Biochemist: A phenylalanine sits in a loop of our target, a bacterial DUF642 domain-containing protein, with a proline and two leucines nearby. The starting design is an 89-residue helical minibinder.

Target: MALTKKQKKSKRIREMDSPFAGLLGEELVANGTFATDPAVEWTVGSGWSWNEAKDTIDTDGTIGAISQTVVITEGSSYLLSFDVIGVNDGSKNFIVVLGGIEYTIGLKNGLHSSAIKAGATTLFEISVDSTDAYIGSLDNVSLKKIG

Starting binder: DDDDEEYEEEIAQEMKLLLKAMITIHKNEISELKAAGGSAANKKKIAKLTKALKKLKKSFVIFMKAEKKGKAMDVLDEVKEVIRKAIAA

Predicted starting complex, target first:
Amino acid sequence: MALTKKQKKSKRIREMDSPFAGLLGEELVANGTFATDPAVEWTVGSGWSWNEAKDTIDTDGTIGAISQTVVITEGSSYLLSFDVIGVNDGSKNFIVVLGGIEYTIGLKNGLHSSAIKAGATTLFEISVDSTDAYIGSLDNVSLKKIG
Amino acid sequence: DDDDEEYEEEIAQEMKLLLKAMITIHKNEISELKAAGGSAANKKKIAKLTKALKKLKKSFVIFMKAEKKGKAMDVLDEVKEVIRKAIAA
Repeated sequence: MALTKKQKKSKRIREMDSPFAGLLGEELVANGTFATDPAVEWTVGSGWSWNEAKDTIDTDGTIGAISQTVVITEGSSYLLSFDVIGVNDGSKNFIVVLGGIEYTIGLKNGLHSSAIKAGATTLFEISVDSTDAYIGSLDNVSLKKIG
Repeated sequence: DDDDEEYEEEIAQEMKLLLKAMITIHKNEISELKAAGGSAANKKKIAKLTKALKKLKKSFVIFMKAEKKGKAMDVLDEVKEVIRKAIAA
């Protein structure tokens, strides 16, 4: 069975020669493209569900999180990125936790990127933080060490 | 050939995100040090970070200009060196 175009891209990202040697580390998020069932690599909490047709993970606005364990170094900075699809018209946030440090990320459609520092533990978590929360899709979640 | 173009586009996008992240990291650290006060150690660190920030911003402009012309790969090594020095600082 041939890989889909998105599955080929996901594989290439993981296996890419690193023109970023010494600048960015390898991709730390397993299945951040949601090209395969996220229940394998992620803990998929309340309100989140895989959209196999779109290769996204969707939230219905229920307070809940998606998470996975990542290998991180306390105090190091990481490049976080993801695609936001279908933002409601309100001011909505994701809460991102990296190793115990919490970040509130304001949402708008399109590519989000930011630099975040890791705390002392190993949890990478994205959650919806209120009952009037984001409803829509998340795709292409990426986390790479800077430096 | 299509794969080569996609690869270069992916590299260029990732470099752009990294440059933006490095600029933000430096701006935030400078701001925090200024808020913490004017110790000699802080002033010295602010000076080093400011110098690195200027080089990062210049590299970002160079990279964006090259990317618009489809020539991001031509300047990649120059930009990588600026980032490497900023990380080492």

Structural biologist: That is the target's F20, with P19, L23 and L24. The binder's first and third helices meet this loop, and the first also crosses neighbouring strands. All structures and outcomes here are computed predictions, with no binding measured.

Biochemist: Suppose E10Q, Q13A and L18A go in together. What happens to binding?

Structural biologist: Predicted binding drops sharply, and the binder cannot be placed reliably. In helix 1, E10 had a salt bridge to the target's R12, Q13 grazed its L111, and L18 nestled among its L23, L24 and I146. Losing a charge pair or hollowing out hydrophobic packing could each be costly, but their effects cannot be separated.

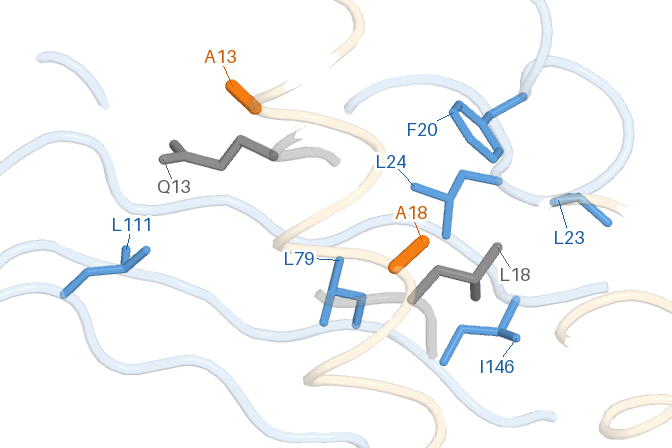
L18A and Q13A near the target's L23, L24, L111 and I146, with old side chains gray, new ones orange and target residues blue. Dashes in these pictures mark polar contacts in a single prediction; the text follows the consensus of the predictions, so the two can differ.

Biochemist: What is your estimate for E14K, K80E and I87F together?

Structural biologist: Much weaker binding, by this estimate, again without a trustworthy structure. E14 lay against the target's F20 and L24 and paired with its K144, which lysine would probably repel. In helix 3, K80 hydrogen-bonded to the target's P19 backbone, and I87 touched its L23 and G147. Two charge reversals and a bulky ring arrive at once, so the blame stays shared.

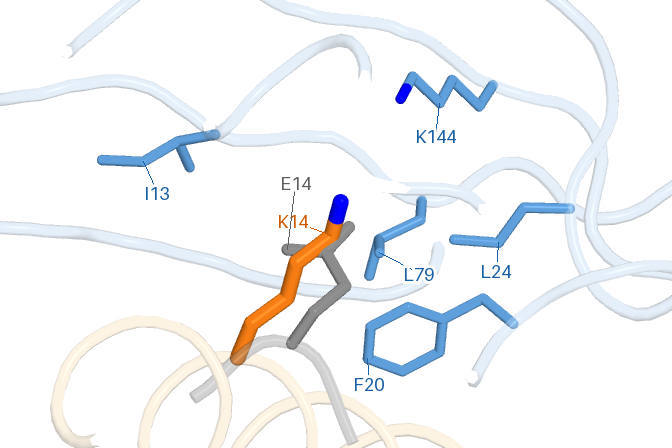
E14K beside the target's F20, L24 and K144.

Biochemist: Say whether K80R alone hurts or helps.

Structural biologist: It is predicted to help. Arginine keeps lysine's hydrogen bond to the target's P19 backbone and its contact with L23, and now also leans against P19 itself. Its broad, flat tip probably covers the loop better. The binder's I25 also gains the target's S77. This becomes the running best.

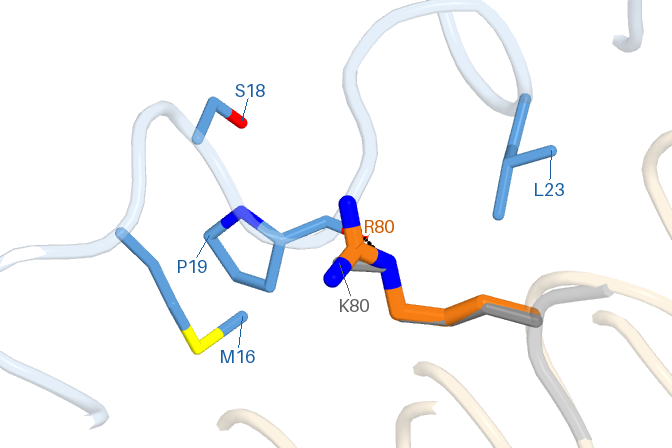
K80R near the target's P19 and L23, with the old binder laid onto the new pose.

Biochemist: Do D4T, L17M and K71A together improve binding?

Structural biologist: Yes, predicted binding goes up. In helix 1, M17 retains leucine's contacts with the target's L79, L111 and S113 and adds S81, perhaps because a flexible chain spreads well across strands. The binder's Q13 settles against the target's L111, and L18 against F20. T4 gives up aspartate's hydrogen bond to the target's S10, and position 71 stays clear of the interface. M17 is a plausible contributor, though not isolated. All three replacements join K80R in the running best.

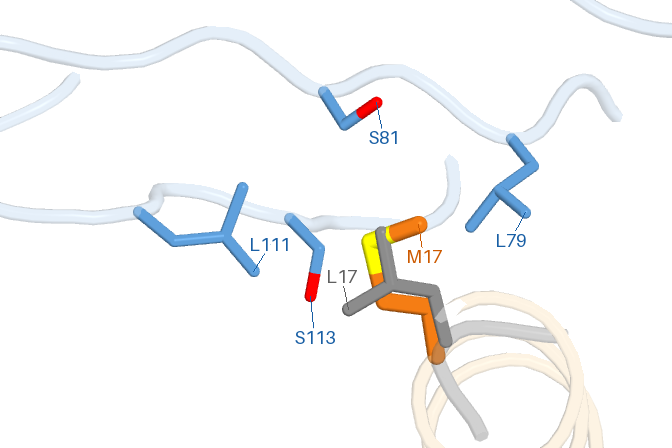
L17M with the target's L79, S81, L111 and S113.

Biochemist: Is Y7K predicted to strengthen or weaken binding?

Structural biologist: Neither; it stays about the same. The helix 1 tyrosine rested against the target's R14, whereas lysine only brushes its M16. The ring's contact seems dispensable, but the running best keeps Y7.

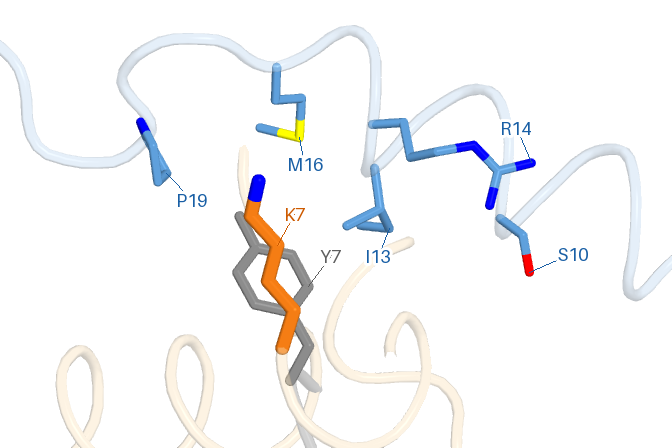
Y7K near the target's R14 and M16.

Biochemist: Should I87L bind worse than the running best?

Structural biologist: No, it is expected to bind about as well. Leucine meets the target's L23 and G147 just as isoleucine did, so either shape seems to serve. The binder's R80 loses its hydrogen bond to the target's P19 without evident cost. I87 stays.

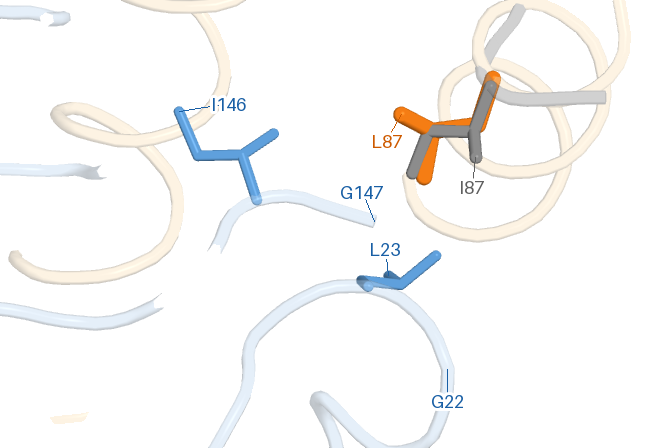
I87L beside the target's L23 and G147.

Biochemist: What happens with I25M?

Structural biologist: Modelled binding decreases. From helix 1, isoleucine touched the target's S77, A115 and I146; methionine holds only A115. A compact, branched side chain apparently fills this spot better than a long one, so I25 remains.

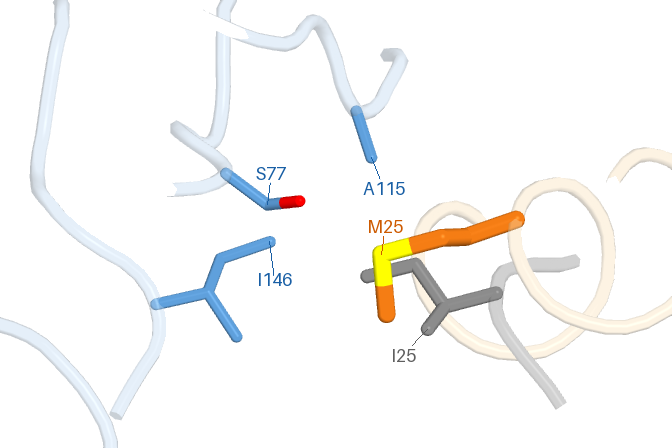
I25M with the target's S77, A115 and I146.

Biochemist: How would you estimate Y7Q, E14I and L18Y combined?

Structural biologist: They weaken binding greatly, by this estimate. Q7 moves from the target's R14 to M16. I14 keeps the target's F20 but loses L24 and the K144 salt bridge. Y18 retains the target's L23, L24 and I146 and hydrogen-bonds to the L23 backbone, yet loses F20. Since position 7 tolerated lysine, I suspect 14 or 18. None is kept.

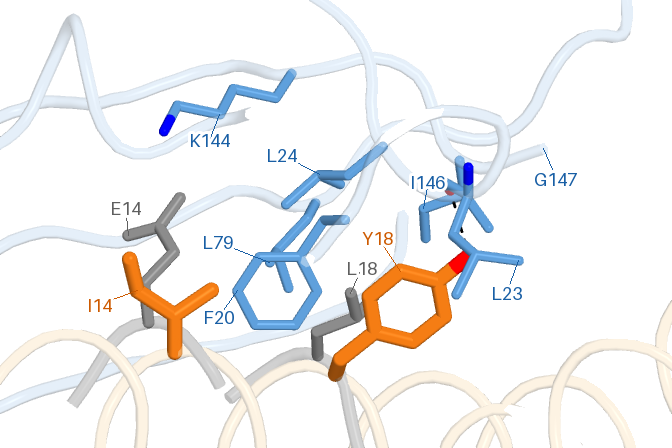
L18Y and E14I among the target's F20, L23, L24, K144 and I146.

Biochemist: Does combining N28W, L76F and I83V hurt or help?

Structural biologist: Neither, in the prediction. W28 reaches the target's K117, where asparagine had no lasting contact. L76 only skimmed the target's P19, while F76 lies against M16, P19 and F20. V83 keeps isoleucine's contact with the target's L23. The binder's K20 also hydrogen-bonds to the target's S113 backbone, and its E32 pairs with K117. The contacts don't explain why all this brings no gain, and the running best stands.

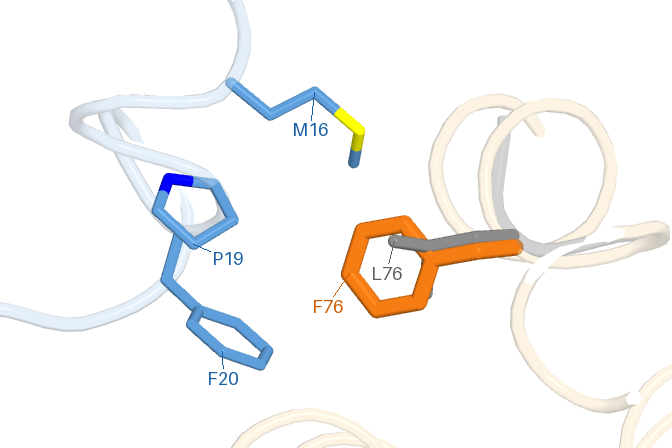
L76F near the target's M16, P19 and F20.

Biochemist: Do E32P, I83T and R84K make it bind better?

Structural biologist: No, it is predicted to bind far worse. P32 loses glutamate's faint contact with the target's K117, and proline may distort helix 1. The smaller, polar T83 leaves the target's L23, although K84 meets it more closely than arginine did. The binder shifts, its I11 leaving the target's F20 and its E14 leaving L24. Either the proline or the threonine could be responsible; the variant is dropped.

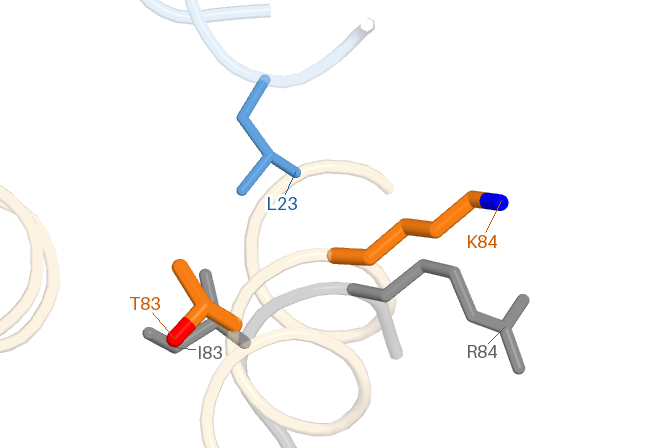
I83T and R84K beside the target's L23.

Biochemist: Is I25N predicted to strengthen or weaken binding?

Structural biologist: It is predicted to weaken it. Like methionine, asparagine keeps the target's A115 but loses S77 and I146. The binder's A21 and I87 gain contacts, but its M17 leaves the target's L79 and its L18 leaves F20. With a polar and a hydrophobic substitute both falling short, isoleucine's shape probably matters, and it stays.

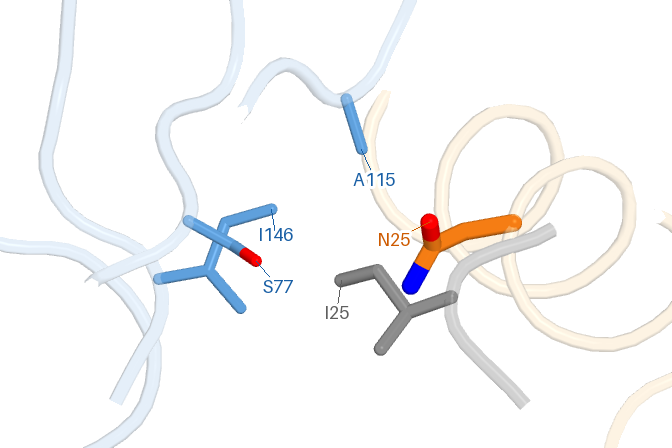
I25N with the target's S77, A115 and I146.

Biochemist: Should D3S bind worse than the running best?

Structural biologist: No, predicted binding is about the same. At this end of helix 1, neither aspartate nor serine consistently touches the target, which probably explains the indifference. D3 is retained.

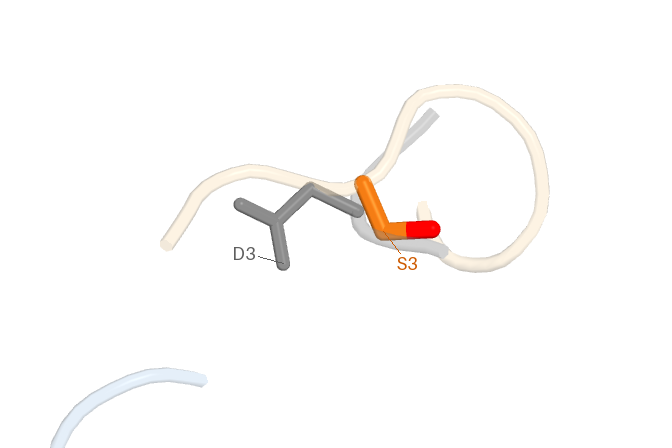
D3S, with the old binder laid onto the new pose and no target residue close enough to draw.

Biochemist: Suppose we introduce D1H, T4H and I83Y. What happens?

Structural biologist: Predicted binding decreases. Neither histidine engages the target, whereas T4 grazed its S10. Y83 still touches the target's L23 and adds a hydrogen bond to its backbone, but the binder shifts. Its D3 pairs with the target's R12 and Y7 meets M16, while E14 loses L24 and L18 loses L23 and I146. The larger ring may wedge helix 1 away, though it isn't tested alone. The running best is unchanged.

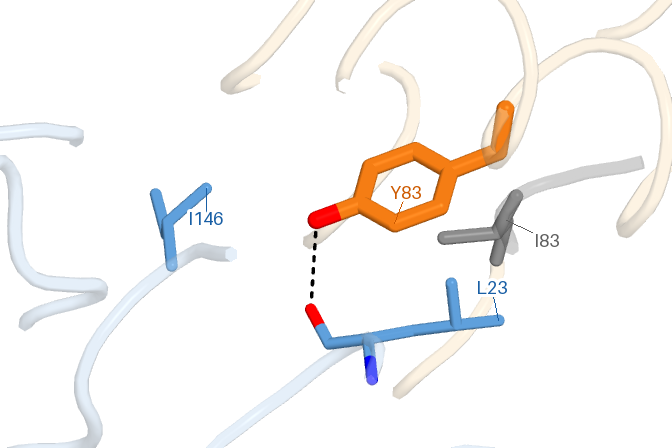
I83Y near the target's L23 and I146.

Biochemist: And your estimate for Y7K with N28W and L76F?

Structural biologist: Binding is preserved, by this estimate. In a shifted pose, K7 swaps tyrosine's contact with the target's R14 for a salt bridge to D17. W28 just reaches the target's A115, and F76 covers its P19 and F20. Again, extra contacts from these positions bring no clear benefit, so none is adopted.

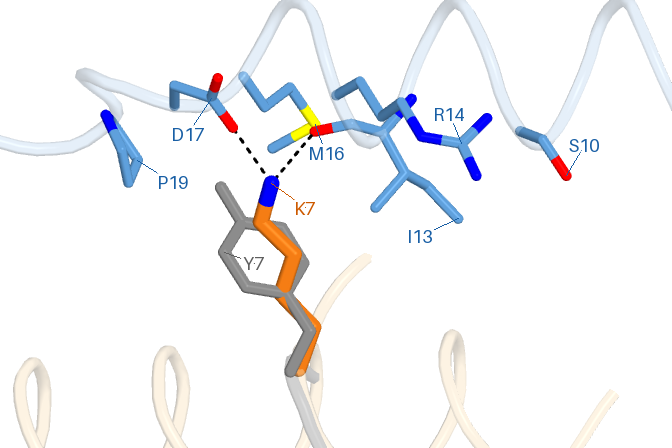
Y7K near the target's R14 and D17.

Biochemist: Does Y7L hurt or help?

Structural biologist: Neither is predicted. Leucine rests on the target's I13 instead of its R14. Aromatic, charged and aliphatic residues all fare similarly here, suggesting a forgiving edge of the interface. Y7 stays.

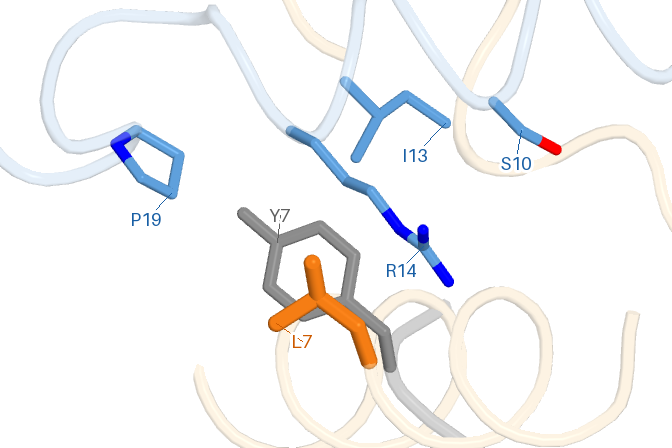
Y7L beside the target's I13 and R14.

Biochemist: Do E14K, M22S and R84Q together improve binding?

Structural biologist: No, predicted binding is far worse. K14 keeps the target's F20 and L24 and adds M16, but now puts positive charge beside K144, replacing the salt bridge. S22 loses methionine's slight contact with the target's I146, and Q84 draws closer to L23. New contacts appear elsewhere, while the binder's M17 leaves the target's S81. Every variant replacing E14 fares much worse, which implicates the charge pair, although each carries other replacements too.

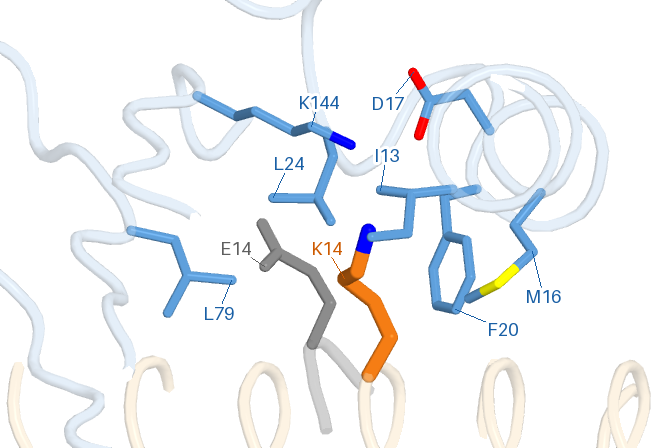
E14K with the target's M16, F20, L24 and K144.

Biochemist: Which design comes out best overall?

Structural biologist: The one carrying D4T, L17M, K71A and K80R. It has a confidently modelled interface and is predicted to bind better than the start.

Final binder: DDDTEEYEEEIAQEMKMLLKAMITIHKNEISELKAAGGSAANKKKIAKLTKALKKLKKSFVIFMKAEKKGAAMDVLDEVREVIRKAIAA

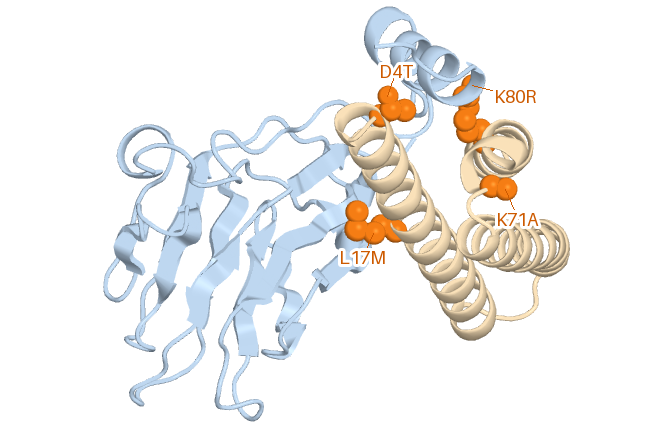
The final complex, with the target pale blue, the binder pale orange and side chains that differ from the start as orange spheres.

Biochemist: So what does this target want from a binder?

Structural biologist: The predictions favor hydrophobic cover for its loop: the binder's I11, M15 and L18 around the target's F20, and its L18, I83 and I87 around L23. They favor arginine at binder position 80, against the target's P19, and apparently glutamate at 14, facing K144. Across the strands, they favor branched isoleucine at 25 and, less certainly, methionine at 17. Positions 3 and 7 look permissive, leucine serves at 87, and aromatics at 28 and 76 bring no evident gain.

Avoid methionine or asparagine at 25. On the weaker evidence of combined replacements, also avoid removing the negative charge at 14, putting alanine or tyrosine at 18, using threonine or tyrosine at 83, or placing proline within helix 1.